# Side-chain swaps in a nanobody against a bacterial thioesterase-like protein

The target is a bacterial protein containing a fluoroacetyl-CoA-specific thioesterase-like domain, and the chain shown may be just one domain of it.

Target sequence: MIPGLIGESEMVVKEEDLVSHLGEFDIGVLTTPRLVQLFEEAALQAIRAYIPSGQLTLGVLVKIKHLSPTPLGMKVTAHALLKEIDKNRLFFVVDAYDEVEKVAEGEHERILVPKERFLQKVEKKRTR

The binder is a nanobody (VHH) with this starting sequence: EVQLVESGGGLVQAGGSLRLSCVASGISDNMLAPAWYRQPPGNERDWVATIVGELTAYADSVKGRFTVSRDNAKNTLYLQMNSLEPEDTATYYCWDYRRNIWGQGTLVTVSS

The site lies mostly on the target's strands. It combines hydrophobic residues, including Ile6, Leu81 and Val93, with the more polar Glu8, His79, Lys83, Asp95 and Tyr97. Target loops contribute Ile2, Pro3 and Lys102.

The starting nanobody meets this surface through its CDR2 and CDR3 loops and its framework residues Tyr37 and Trp47. Numbering is sequential along each chain and follows no antibody scheme.

The structures here are computed, so every effect on binding is a prediction rather than a measurement. Each variant is made from, and compared with, the template, meaning the best design so far. All swaps are in the binder.

## E54I and A57F

In CDR2, Glu54 forms a salt bridge with target Lys102 and backbone hydrogen bonds to target Asp95 and Tyr97. Ala57 rests against target Leu81 and Lys83.

Predicted binding is greatly reduced, and no reliable pose emerges. Losing the charge or crowding position 57 could each be responsible.

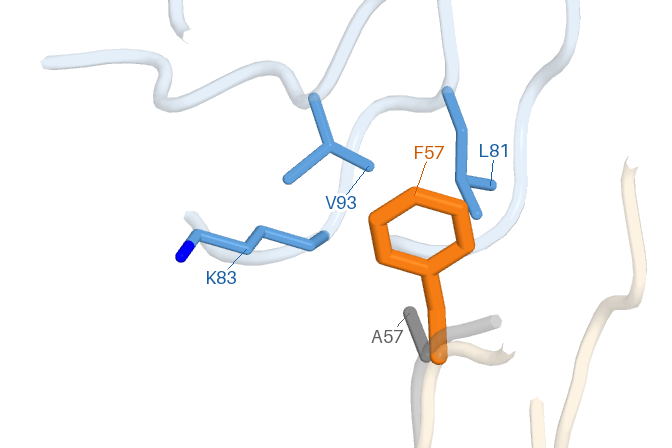
A57F is overlaid on the template's pose near target Leu81, Lys83 and Val93, with the old side chain gray, the new one orange and target residues blue. Each close-up shows one of several predicted models, with close polar atoms joined by dashes; the text follows the consensus of the predictions, so the two can differ.

## L55D and R98F

Leu55 of CDR2 nestles among target His79, Leu81, Val93, Val94 and Asp95, while Arg98 of CDR3 forms a salt bridge with target Glu8.

This variant is expected to be a much weaker binder. Its placement is uncertain, but a carboxylate probably suits neither the hydrophobic patch nor target Asp95, and phenylalanine cannot form a salt bridge.

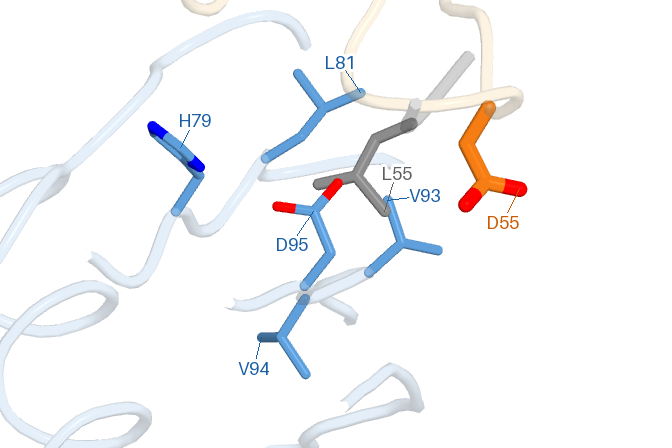
L55D is shown among target His79, Leu81, Val93, Val94 and Asp95.

## T50N and L55F

Thr50 in CDR2 touches target Ile6 and Leu81, sharing the latter with binder Leu55.

The pair is predicted to weaken binding sharply, leaving no dependable model of the complex. Asparagine lacks threonine's methyl group, and a flat ring may fit poorly in leucine's place.

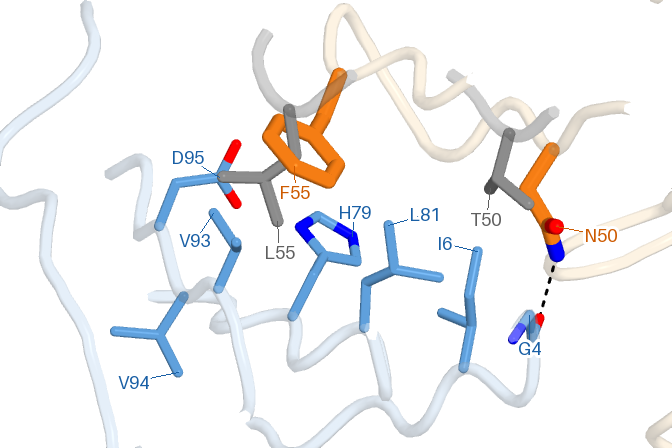
L55F and T50N appear with target residues including Ile6, His79, Leu81 and Val93.

## E54V and W95E

Binder Glu54 pairs with target Lys102, whereas Trp95 in CDR3 only grazes target Gly4, Leu5 and Ile6.

The variant is predicted to bind far more weakly, and its contacts cannot be assigned. It may suffer from both removing a paired charge and adding one near nonpolar residues.

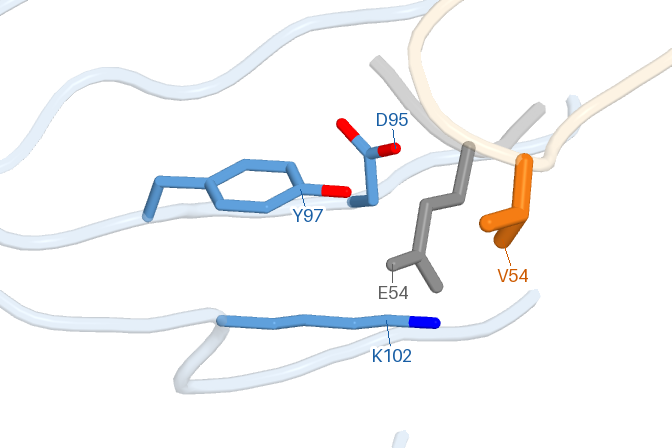
E54V is drawn beside target Asp95, Tyr97 and Lys102.

## V52S and R98N

Val52 of CDR2 lies against target Ile6 and His79, and binder Arg98 pairs with target Glu8.

Predicted binding is again much reduced, with no trustworthy pose. Serine offers less nonpolar surface and asparagine has no charge, so both contacts plausibly suffer.

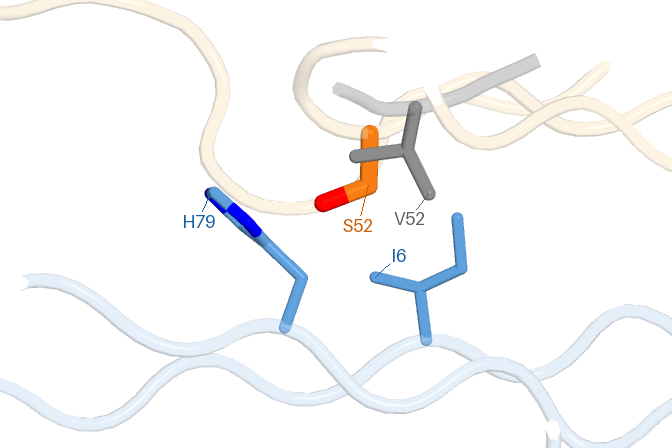
V52S is shown with target Ile6 and His79.

## V52Y and L55V

Binder Val52 and Leu55 both touch target His79, with the valine also meeting target Ile6 and the leucine reaching target Val93.

A far weaker binder is expected, and its orientation is unresolved. Tyrosine may be too large for the first position and valine too short for the second.

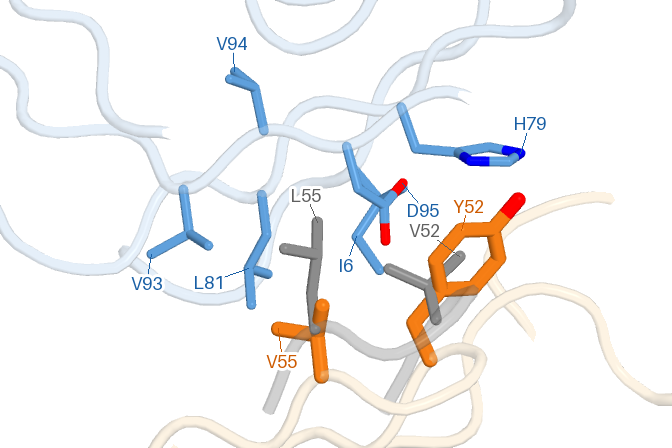
L55V and V52Y appear near target Ile6, His79, Leu81 and Val93.

## L55F and T56R

Binder Leu55 sits in the patch around target Leu81 and Val93, while its neighbour Thr56 merely brushes that Leu81.

These swaps are predicted to weaken binding greatly. The pose shifts: Phe55 touches target Ile6, His79, Leu81 and Asp95 but leaves Val93 and Val94, and Arg56 finds no lasting partner. The framework gains contacts with target Pro3 and Leu81, yet binder Glu54 loses its salt bridge and hydrogen bonds. Accommodating the ring may displace the loop.

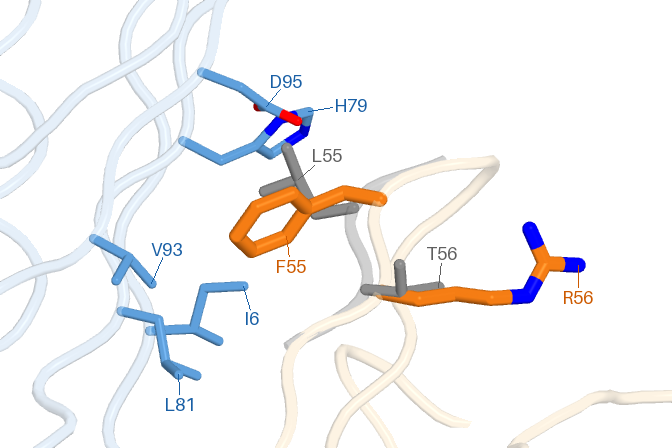
L55F and T56R are shown near target Ile6, His79, Leu81 and Asp95, with the template overlaid on the new pose.

## W95Q and Y97D

In CDR3, Trp95 skims target Gly4 through Ile6, and the binder's Tyr97 leans on target Ile6.

Predicted binding is reduced. Gln95 makes no stable contact, and Asp97 hardly reaches target Ile6. Binder Ala33 and Val52 gain packing, but Thr50 leaves target Ile6, Glu54 loses a hydrogen bond, and the Arg98 salt bridge breaks. Removing both aromatic rings probably leaves this hydrophobic spot poorly covered.

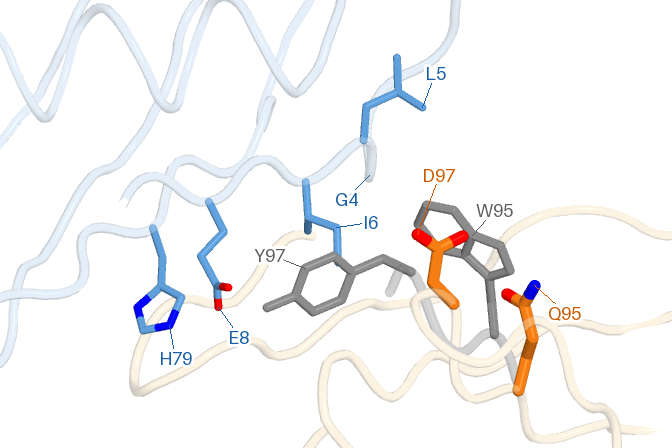
Y97D and W95Q are drawn with target Gly4, Leu5, Ile6, Glu8 and His79.

## T50I and A57G

Binder Thr50 contacts target Ile6 and Leu81, and binder Ala57 contacts target Leu81 and Lys83.

The result is predicted to bind much more weakly and has no convincing pose. Isoleucine trades a hydroxyl for bulk, while glycine removes a packing methyl group, and either could matter.

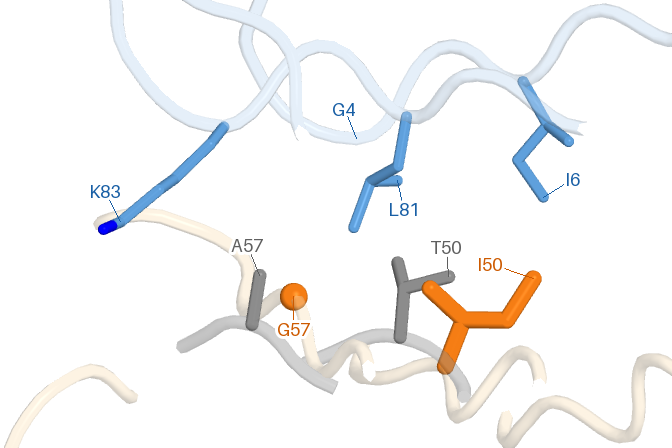
T50I and A57G appear beside target Gly4, Ile6, Leu81 and Lys83.

## V52P and R98N

Binder Val52 covers target Ile6 and His79, while binder Arg98 complements the charge of target Glu8.

Predicted binding is heavily reduced, and the complex is poorly defined. Besides the lost charge, proline may distort CDR2, since it restricts the backbone and lacks an amide hydrogen.

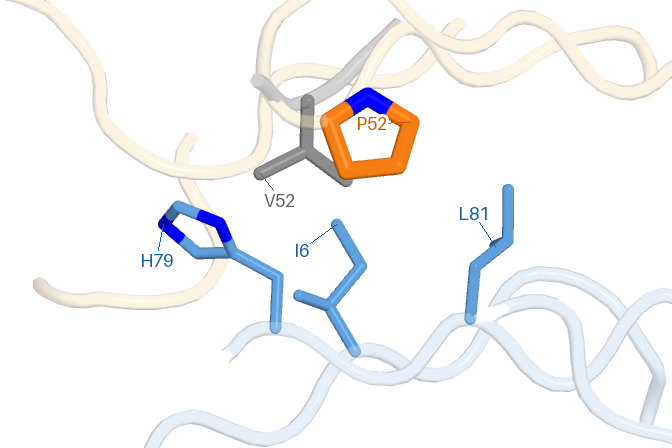
V52P is overlaid on the template's pose near target Ile6, His79 and Leu81.

## T50H and Y97F

The binder's Thr50 and Tyr97 both touch target Ile6, and the threonine also meets target Leu81.

This variant is expected to be a much weaker binder and cannot be placed reliably. Bulky histidine seems a likelier cause than the loss of tyrosine's hydroxyl, though the pair does not separate them.

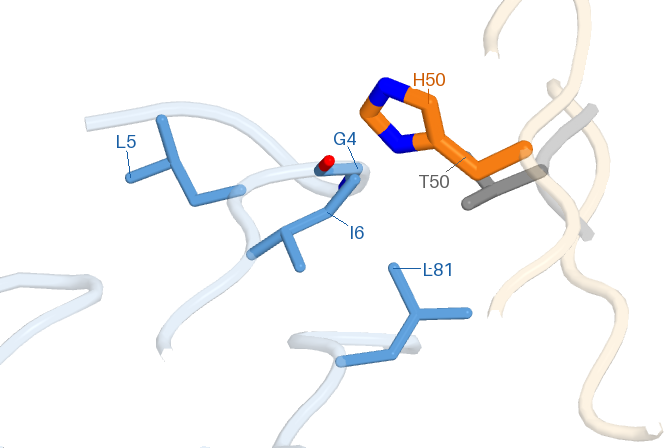
T50H is shown with target Gly4, Leu5, Ile6 and Leu81.

## P34M and Y97K

Pro34 in CDR1 has no persistent target contact, and binder Tyr97 lies against target Ile6.

Predicted binding is improved. Met34 also makes no lasting contact, while Lys97 keeps the packing on target Ile6, presumably through its hydrocarbon stem. Binder Ala33 now touches that isoleucine too, and Thr50 meets target Gly4 and hydrogen-bonds to its backbone, although binder Glu54 loses its backbone hydrogen bonds. Replacing proline may let nearby residues settle, but neither swap is tested alone. Both carry forward in the new template.

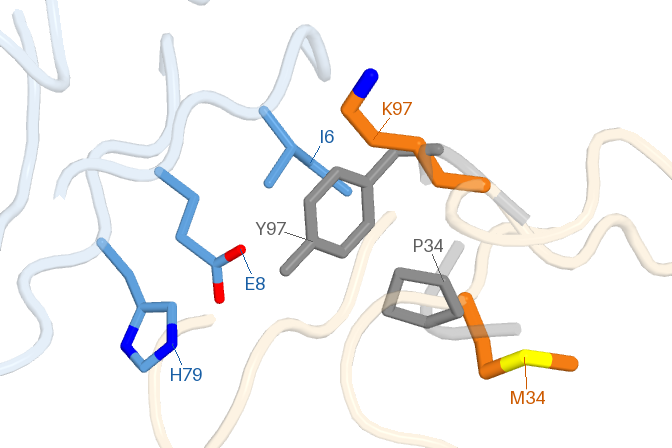
Y97K and P34M appear with target Ile6, Glu8 and His79.

## L55V and K97Y

In this template, Leu55 touches target Leu81, Val93, Val94 and Asp95, and Lys97 touches target Ile6.

The variant is predicted to bind far more weakly. The restored tyrosine contacts target Ile6, Gly7 and Glu8, with hydrogen bonds to target Gln45 and the Glu8 backbone. Val55, however, reaches only target Val93, a loss that probably outweighs those gains.

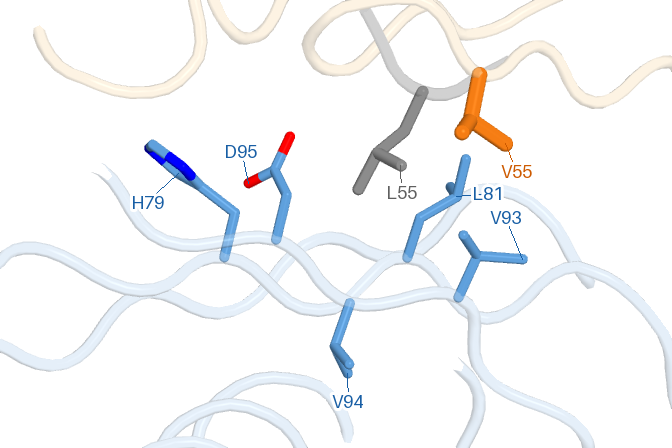
L55V is drawn among target His79, Leu81, Val93, Val94 and Asp95.

## T50E and L55Y

Binder Thr50 now hydrogen-bonds to target Gly4 while touching target Ile6 and Leu81. Binder Leu55 occupies the adjoining patch around target Val93.

Together the swaps are predicted to weaken binding severely, and no credible pose results. A charged side chain and a large ring probably fit badly on this largely nonpolar surface.

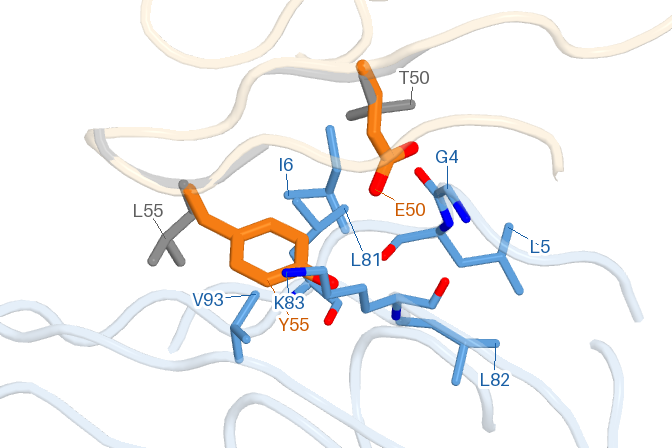
L55Y and T50E are overlaid on the template's pose near target Gly4, Ile6, Leu81 and Val93.

## A33S and A57G

Ala33 of CDR1 touches target Ile6, and Ala57 of CDR2 touches target Leu81 and Lys83.

Predicted binding is greatly reduced. Ser33 retains its contact, but Gly57 only grazes target Leu81, and binder Thr50 stops packing against target Gly4. The missing methyl at position 57 is a plausible cause, though serine may contribute.

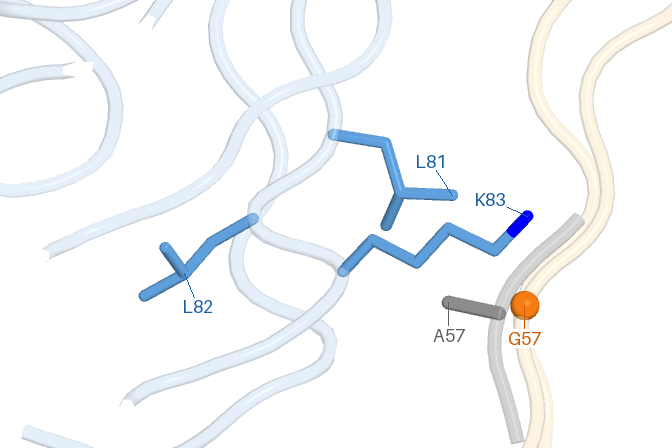
A57G is shown beside target Leu81, Leu82 and Lys83.

## L55I and R98T

Binder Leu55 spans target Leu81 and Val93 through Asp95, whereas binder Arg98 now only brushes target Glu8.

A much weaker binder is expected. Thr98 hydrogen-bonds to target Glu8, and binder Leu32 and Lys97 gain contacts. Yet Ile55 keeps only target Val93, and binder Thr50 and Ala57 lose some packing. Isoleucine matches leucine in size but branches nearer the backbone, which suggests that shape matters here.

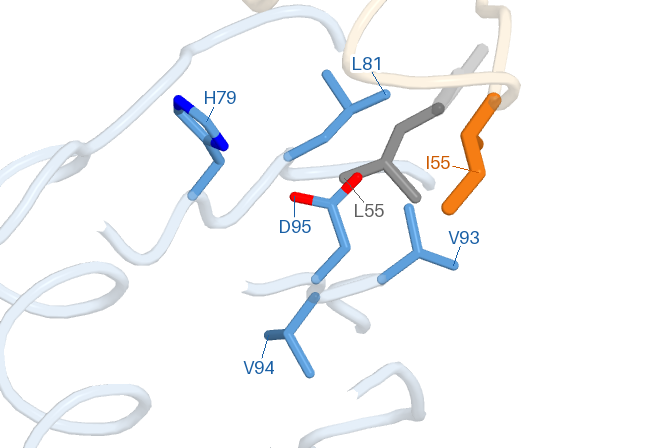
L55I appears among target His79, Leu81, Val93, Val94 and Asp95.

## A33G and G53T

Binder Ala33 rests on target Ile6, while Gly53 in CDR2 has no stable contact.

This variant is predicted to bind more tightly. Gly33 scarcely reaches target Ile6, but Thr53 packs against target His79, Asp95 and Tyr97 and hydrogen-bonds to that aspartate. Threonine probably fills unused space while offering a hydroxyl to the carboxylate, although glycine's share cannot be separated. Both swaps join the template.

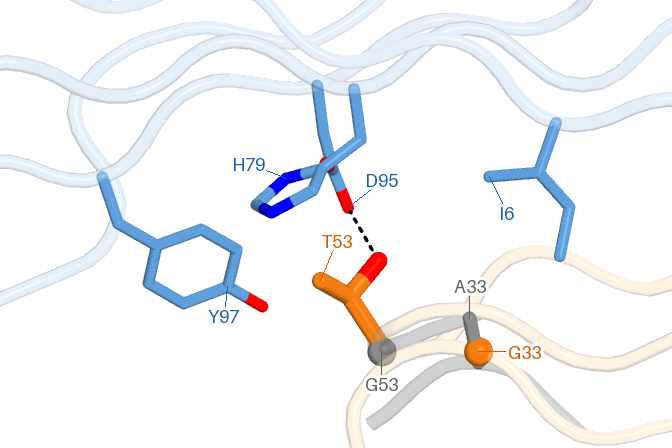
G53T and A33G are drawn with target Ile6, His79, Asp95 and Tyr97.

## N30D and E54D

Asn30 in CDR1 makes no lasting contact, and binder Glu54 retains its salt bridge with target Lys102.

Predicted binding is essentially unchanged, so the template stays. Asp30 also lacks a partner, and Asp54 only skims target Asp95, Tyr97 and Lys102. A firm salt bridge may add little here.

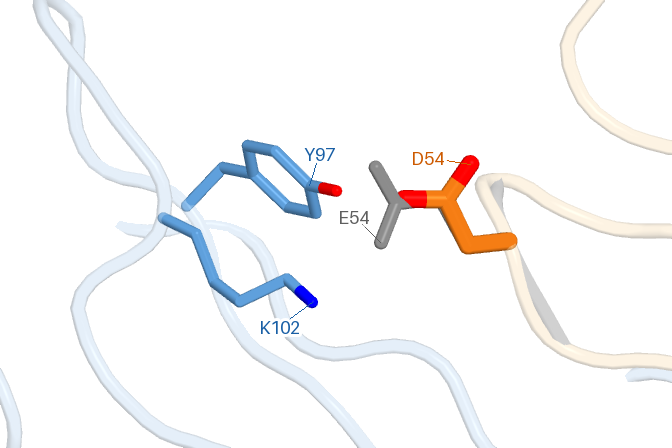
E54D is shown near target Tyr97 and Lys102.

## E54D and R98K

Binder Glu54 pairs with target Lys102, while binder Arg98 no longer has a regular partner.

The swaps leave predicted binding about unchanged, and neither is kept. Asp54 forms the salt bridge this time, and Lys98 makes no stable contact. Either acid therefore seems acceptable at position 54.

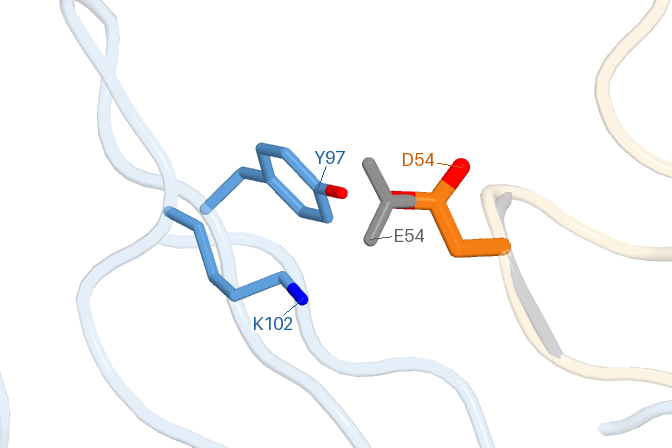
E54D in this variant appears beside target Tyr97 and Lys102.

## The design with A33G, P34M, G53T and Y97K

The best design overall carries these four swaps. It is predicted to bind far more tightly than the starting nanobody, and its interface is modelled with confidence.

Final sequence: EVQLVESGGGLVQAGGSLRLSCVASGISDNMLGMAWYRQPPGNERDWVATIVTELTAYADSVKGRFTVSRDNAKNTLYLQMNSLEPEDTATYYCWDKRRNIWGQGTLVTVSS

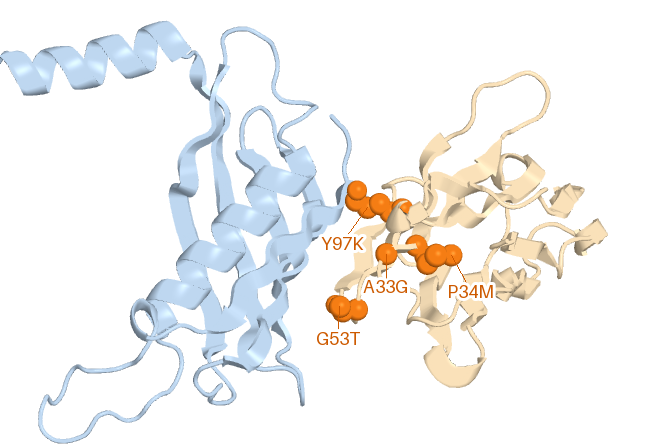
The whole final complex shows the target in pale blue, the binder in pale orange and side chains that differ from the start as orange spheres.

## What this target wants from a binder

The predictions favor a closely fitted CDR2, with Leu55 on the patch formed by target His79, Leu81 and Val93 through Asp95. Compact binder residues surround it: Val52 against target Ile6, His79 and Leu81, and Ala57 against target Leu81 and Lys83. Threonine suits binder positions 50 and 53, where it combines packing with hydrogen bonds to the target's Gly4 backbone and Asp95, respectively.

Elsewhere, framework Trp47 covers target Ile2 through Gly4, and binder Lys97, favored together with Met34, lies on target Ile6. Either acidic residue serves at binder position 54 near target Lys102, while a salt bridge to target Glu8 appears dispensable.

Because the swaps come in pairs, rules for single positions remain inferences. Still, every variant that replaces binder Thr50, Val52, Leu55 or Ala57 is predicted to bind much more weakly, even when it gains contacts elsewhere. The predictions favor keeping these shapes and avoiding rings or charges in their place, valine or isoleucine at positions 54 and 55, and glycine at position 57.